Shaping a minibinder against a bacterial RNA-binding protein

The surface our binder covers is a patchwork of strands, loops and the edge of a helix on a bacterial RNA-binding protein. Aliphatic and aromatic side chains lie there alongside several lysines and a glutamate. The structures and binding effects described here all come from computer prediction, not from laboratory measurement.

The target sequence is: MNECDMRVGSIVLSTQGRDKGNYFLVVAVEKGFVYLADGGMRKLSQPKKKNVRHVSDSGKVVDAIAVKLLAKQKVFDSEVKSALRQFQQESGE

The 84-residue starting minibinder is: MKEARKEIIKIIKAFAENLKDEGLKDLAITMLANDLYPVIQKLEKAGASPKDIKDFKRLLEAADKNDLEKSKRLAKKVLKILEQ

Co-folded model of the target and the binder:
Amino acid sequence: MNECDMRVGSIVLSTQGRDKGNYFLVVAVEKGFVYLADGGMRKLSQPKKKNVRHVSDSGKVVDAIAVKLLAKQKVFDSEVKSALRQFQQESGE
Amino acid sequence: MKEARKEIIKIIKAFAENLKDEGLKDLAITMLANDLYPVIQKLEKAGASPKDIKDFKRLLEAADKNDLEKSKRLAKKVLKILEQ
Repeated sequence: MNECDMRVGSIVLSTQGRDKGNYFLVVAVEKGFVYLADGGMRKLSQPKKKNVRHVSDSGKVVDAIAVKLLAKQKVFDSEVKSALRQFQQESGE
Repeated sequence: MKEARKEIIKIIKAFAENLKDEGLKDLAITMLANDLYPVIQKLEKAGASPKDIKDFKRLLEAADKNDLEKSKRLAKKVLKILEQ
């Protein structure tokens, strides 16, 4: 497991559990875990904690959102939702 | 005042819930400050007295300074006031 490649702003795919197959944005990290939001069911105010072994890194980082989160600026759920939608459209889902 | 009261309660409860995870401490404080500021600003523009919003402002100040322990203490105080 290579948790070093996933960072704030990374888009990841859940590979286990009820949300398997859904994409999320990483909003925070700690050793062994990532915190996920999608701007819809999983809002920024209630991130989901996932073991890094239960997600797959898409390789995409949403820089605009990552910069805002790290600079402690306001990020809206709609921004997260839009970024994930755009990613899925570009990748063919 | 009722609408702002409900919104502040929601903000504080989200802060408290996120503090249960060590990895969310920084995000939790950031969201607390960023979410409280516009609510306090609305209250000031609507003519709320400084006395009525004093504790909300003290909480915002603590969150802006990234003072986790003071933010936790003031959040509990404000929540008790709003939910009594």

The binder meets the target mainly through its second helix, where L24 rests on target Y35 and P47, L27 on target V27, and M31 on target L44 and S45. Each candidate adds mutations to the running best and is compared with it. Mutations always refer to the binder.

The predicted interaction between the target and the E22P/T30V variant suffers. Both positions are in the second helix. P22 loses a faint contact with target Y35, while V30 lies against target K72 as the threonine did. Elsewhere, binder D26 reaches K72 and N34 gains a hydrogen bond to the target's V75 backbone, but D35 loses its salt bridge to target K74. Proline may disturb the helix, though the pair doesn't reveal which mutation is responsible.

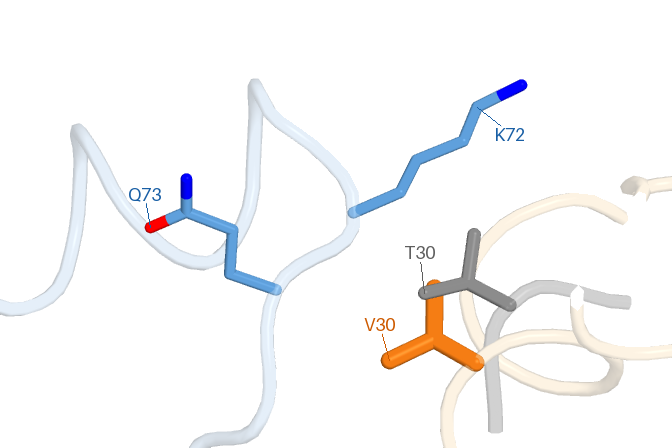
T30V beside target K72 and Q73, with the old side chain in gray, the new one in orange and target residues in blue. Each close-up shows one of several predicted models, with close polar atoms joined by dashes; only those that persist from model to model count as bonds in the text.

Engineered into the running best, A14K/L27F greatly loosens predicted binding, and the model can no longer place the binder reliably. A14, in the first helix, only grazes target S45, whereas L27 sits on target V27. A rigid aromatic ring may be too bulky for the leucine's space, and the lysine adds positive charge facing a lysine-rich surface.

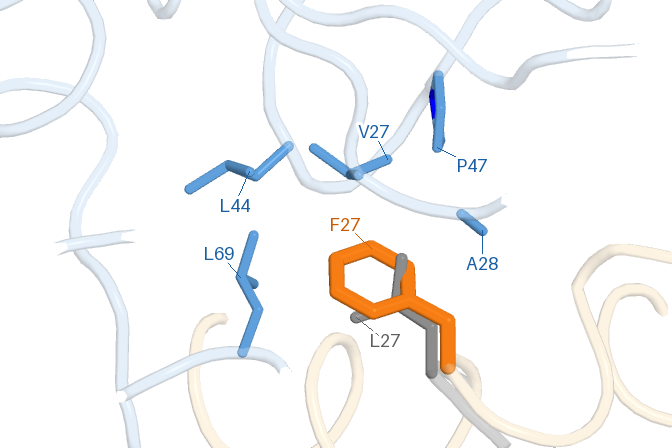
L27F with target V27, A28, L44, P47 and L69.

Let's talk about D21N/T30D. It hurts predicted binding badly, leaving no trustworthy arrangement of the complex. D21, in the loop before the second helix, lies on target Y35 and forms a salt bridge with target K49, which neutral asparagine cannot do. At 30, aspartate removes the threonine's methyl group and brings a charge to a contact with target K72. Either could matter.

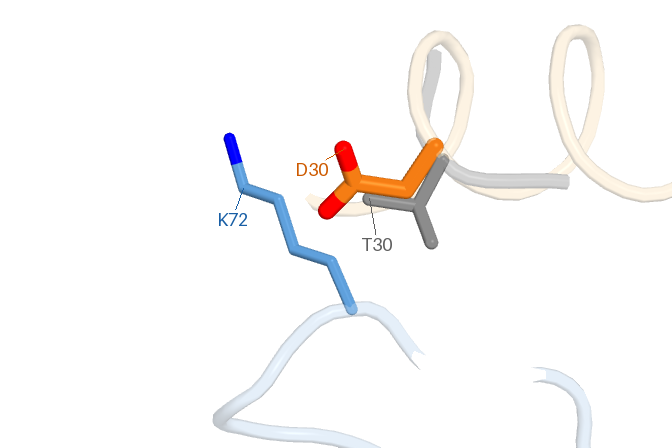
T30D next to target K72, overlaid on the earlier design's pose.

The modelled interaction with the L24E/N66K variant deteriorates sharply, and its geometry becomes uncertain. Glutamate puts a charge where leucine covers the rings of target Y35 and P47, a place where shedding water would probably be costly. Position 66, in a later loop, just brushes target K72, so a lysine there could also be repelled.

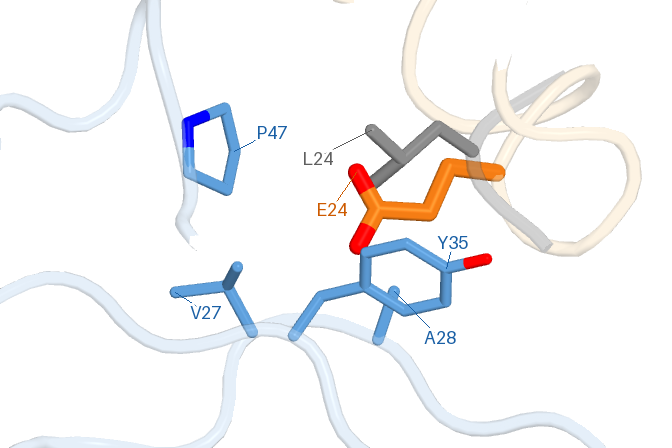
L24E among target V27, A28, Y35 and P47, superimposed on the earlier pose.

Built into the running best, N34Q/N66F tightens predicted binding. In the second helix, N34 touches target K74 and hydrogen bonds to the K72 backbone. The longer glutamine keeps K74, bonds to the V75 backbone instead and reaches target F76. F66 turns a glancing contact with K72 into real packing, plausibly because a lysine's hydrocarbon stem suits a nonpolar partner. Binder D26 also settles against K72, while T30 eases away from it and the D35 salt bridge to K74 disappears. Both mutations are carried forward.

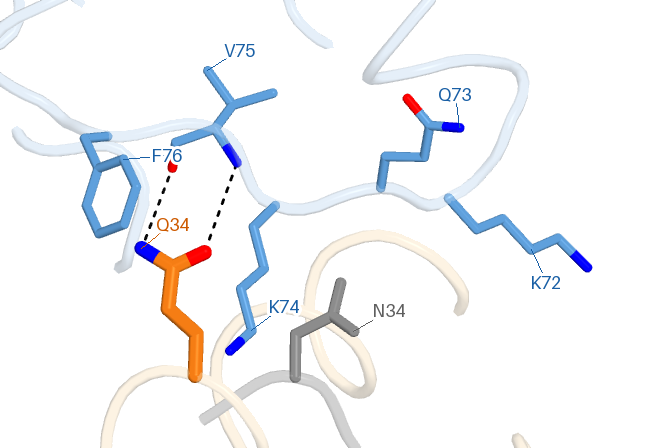
N34Q along target K72, Q73, K74, V75 and F76.

Consider T30A/Q34E. It weakens computed binding severely, and no dependable complex emerges. T30 now only skims target K72 and Q73, so alanine has little direct contact to lose. Glutamate has the reach of glutamine but lacks its amide hydrogen donors, which could spoil the bond to the target's V75 backbone despite the nearby positive charge of K74.

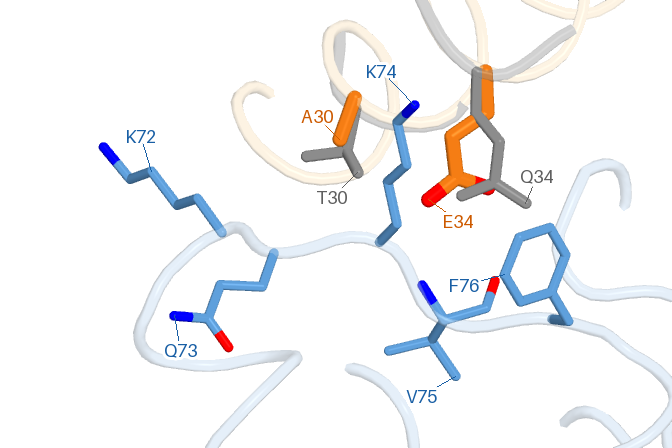
Q34E and T30A with target K72 through F76, laid over the earlier pose.

The predicted interaction with the G23L/D26Q variant suffers heavily, with no clear placement for the binder. Early in the second helix, G23 hydrogen bonds through its backbone to target E30, and a leucine may crowd so close an approach. D26 both leans on target K72 and forms a salt bridge with it, a charge pairing that glutamine gives up.

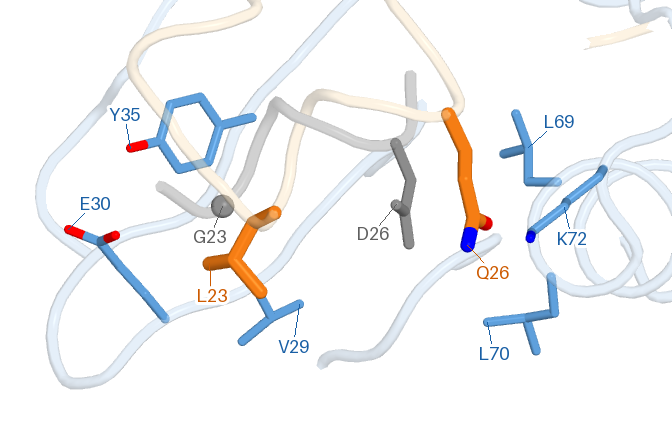
G23L and D26Q near target V29, E30, Y35, L69, L70 and K72.

Introduced into the running best, N18D/E22D greatly reduces predicted affinity, and the model is unsure how the proteins meet. N18, in the first helix, hydrogen bonds to the backbone of target S45. If its amide is the donor, aspartate cannot stand in. E22 has only a faint contact with target E30, though shortening it to aspartate may make the helix less stable.

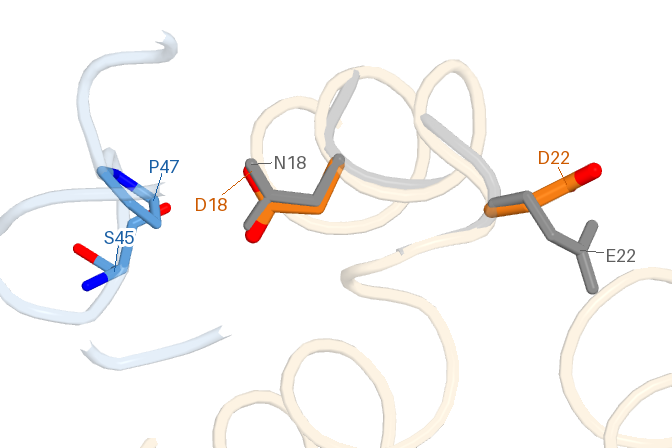
N18D and E22D with target S45 and P47, overlaid on the earlier pose.

Now for N18D/L27M. It hurts modelled binding badly, again without a credible complex. The bond to target S45 is at risk once more, and the branched leucine on target V27 becomes a more flexible, unbranched chain. N18D has now fared poorly with different partners, which casts suspicion on it without clearing L27M.

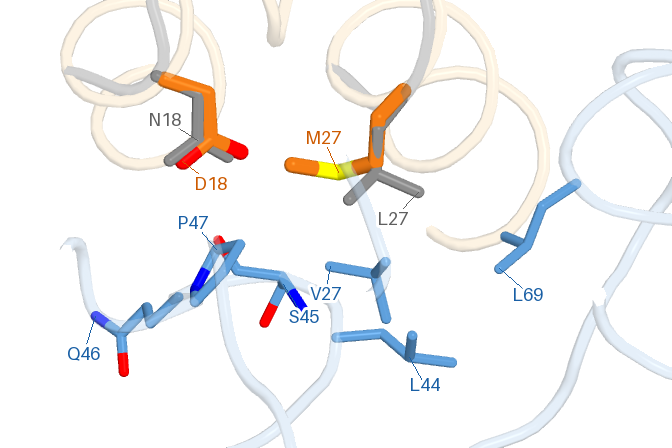
L27M and N18D with target V27, L44, S45, Q46, P47 and L69, superimposed on the earlier pose.

The computed interaction with the L24V/F66M variant falls off steeply, and the binder's position is left in doubt. Both mutations stay hydrophobic, so shape may be the issue. Valine is shorter than leucine, less comfortable in a helix, and may not span target Y35 and P47. Methionine replaces the flat ring lying on target K72 with a flexible chain.

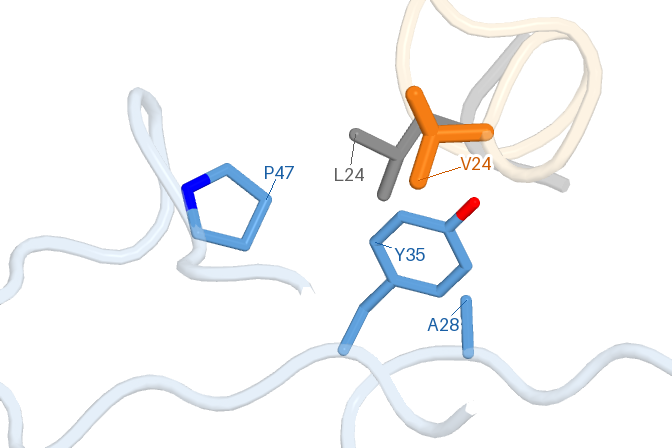
L24V facing target A28, Y35 and P47.

Engineered into the running best, D21Y/L27M loosens predicted binding drastically and yields no reliable structure. In the running best, D21 hydrogen bonds to target Y35 as well as resting on it and pairing with K49. Tyrosine trades that charge for bulk. L27M also recurs, so a poorer fit against target V27 could explain both candidates that contain it.

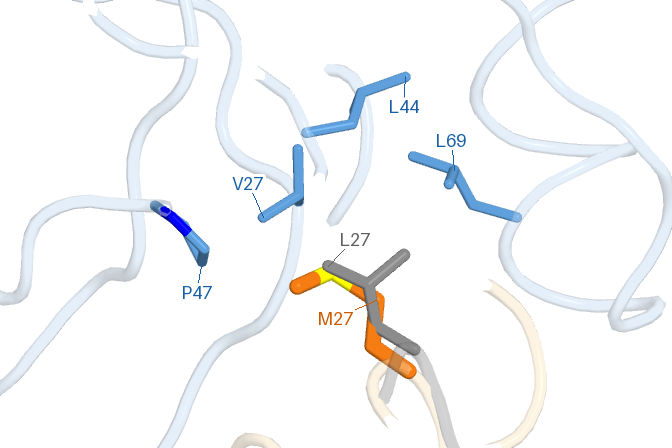
L27M with target V27, L44, P47 and L69.

Let's look at A14Y/L24A. It does great harm to predicted binding, and the model settles on no convincing fit. Tyrosine adds a large ring where alanine just grazes target S45, while A24 removes most of the side chain covering target Y35 and P47. Charged and smaller replacements for L24 have all accompanied large losses, which suggests that both its size and its greasiness count.

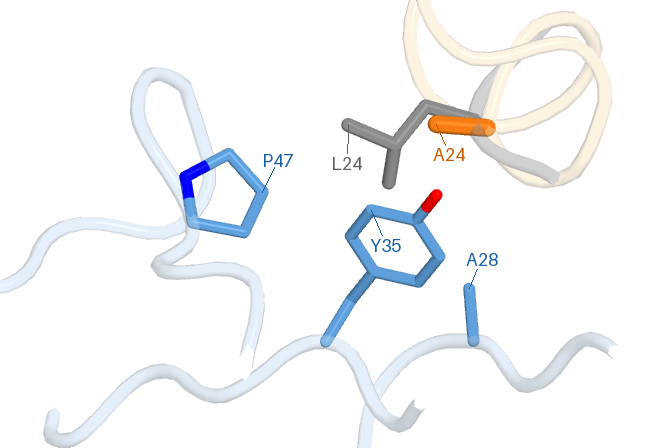
L24A opposite target A28, Y35 and P47, laid over the earlier pose.

The predicted interaction with the D21S/F66L variant is essentially unaffected, and the running best stays. Serine still touches target Y35 but loses the hydrogen bond to it and the salt bridge to K49. Leucine takes over the contact with target K72. Unless the mutations offset each other, neither the charge at 21 nor an aromatic ring at 66 is essential. That shifts suspicion toward T30D and L27M in the earlier pairs involving position 21.

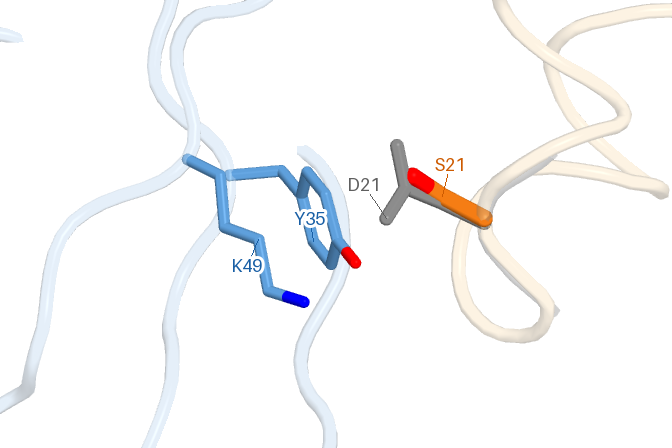
D21S beside target Y35 and K49.

Added to the running best, Q34N/F66Y weakens modelled binding. Back at its original length, residue 34 keeps target K74 but no longer reaches F76 or the V75 backbone. Tyrosine lies on target K72 as phenylalanine does. The lost contacts point to the shorter amide as the likelier cause, though the added hydroxyl may contribute.

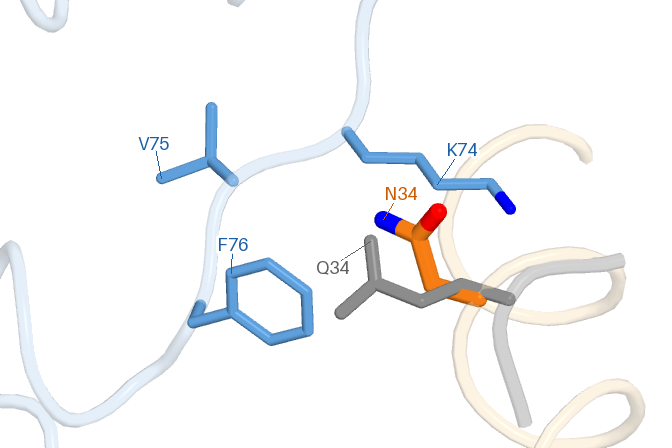
Q34N with target K74, V75 and F76.

Let's talk about G23A/T30V. It helps predicted binding. A23 gives up the backbone hydrogen bond to target E30 but sets a methyl group against target Y35, perhaps filling a space too small for leucine. Alanine also favors a helix more than glycine does. V30 replaces the threonine's hydroxyl with a methyl and firms up the contact with target K72. Both mutations are kept. T30V was also in the first candidate, so that loss may reflect E22P or the different background.

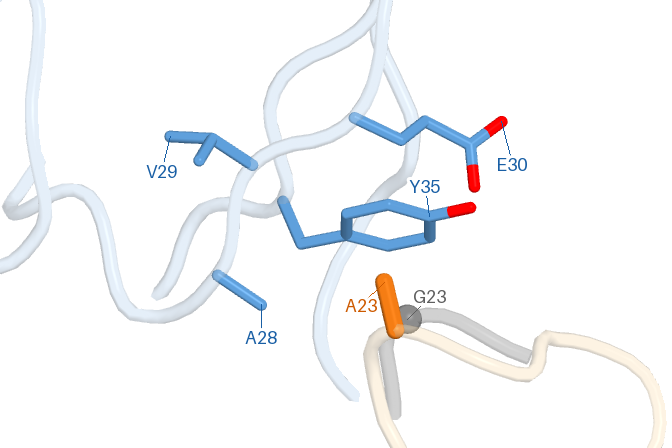
G23A near target A28, V29, E30 and Y35.

The computed interaction with the D21E/A28G variant benefits, and this becomes the running best. E21 does what the aspartate did: it lies on target Y35, hydrogen bonds to it and pairs with K49, while remaining close to the like charge of target E30. Position 28, in the second helix, has no lasting target contact as either alanine or glycine. The contacts don't explain this gain.

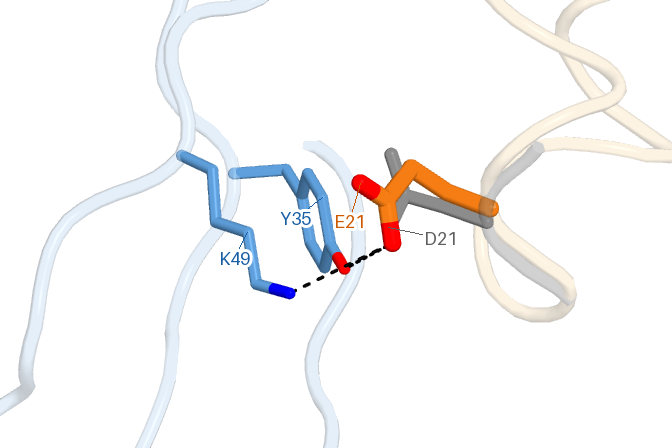
D21E with target Y35 and K49.

Built into the running best, V30R/Q34W greatly loosens predicted binding, even though both new side chains find partners. Arginine keeps the contact with target K72, reaches L69 and hydrogen bonds to its backbone. Tryptophan lies on target Q73 and K74 but loses F76 and the bond to V75. Those losses, or a positive charge beside K72, may outweigh the new contacts.

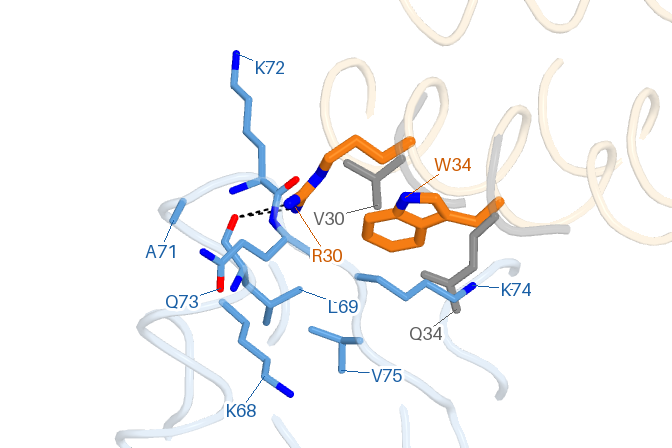
V30R and Q34W with target K68, L69 and A71 through V75.

Consider E21F/F66L. It leaves predicted binding about the same, so it is not adopted. F21 rests against target Y35 and K49, giving up the hydrogen bond and salt bridge but also removing the negative charge near target E30. Those effects may roughly cancel. Leucine at 66 again holds the contact with target K72.

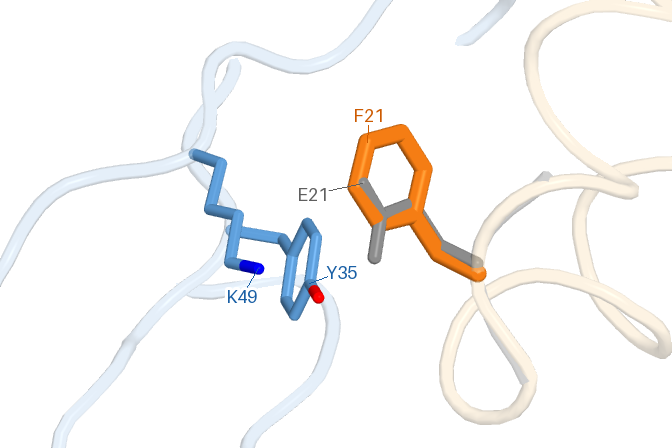
E21F against target Y35 and K49.

The overall best design carries D21E/G23A/A28G/T30V/N34Q/N66F. It is predicted to bind far better than the starting design, and the model is confident in its interface.

Its sequence is: MKEARKEIIKIIKAFAENLKEEALKDLGIVMLAQDLYPVIQKLEKAGASPKDIKDFKRLLEAADKFDLEKSKRLAKKVLKILEQ

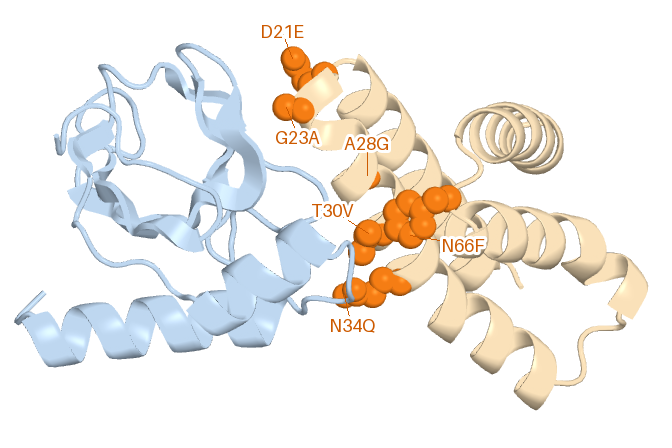
The whole final complex, with the target in pale blue, the binder in pale orange and side chains that differ from the start as orange spheres.

So what does this target want? Mutations always came in pairs, so preferences at single positions are inferences. The predictions favor a hydrophobic center, with binder L24 on target Y35 and P47, L27 on V27, and M31, which was never varied, on L44 and S45. Every candidate that replaced either leucine did far worse, even when the replacement was hydrophobic. Next to this center, a small alanine at 23 suits target Y35.

Around the center, the predictions favor neutral amides that reach the target's backbone: N18 for S45, and Q34, long enough for V75 and F76. Target K72 is best served by nonpolar side chains, valine at 30 and phenylalanine or leucine at 66, with D26 answering its charge. Position 21 is more forgiving. The best design has glutamate there, facing target Y35 and K49, but serine and phenylalanine appear tolerated.

The modelled results argue against acids in place of the amides at 18 and 34, a shorter or much bulkier residue at 34, a large side chain at 23, a charge of either sign at 30, and above all any change to the leucines at 24 and 27.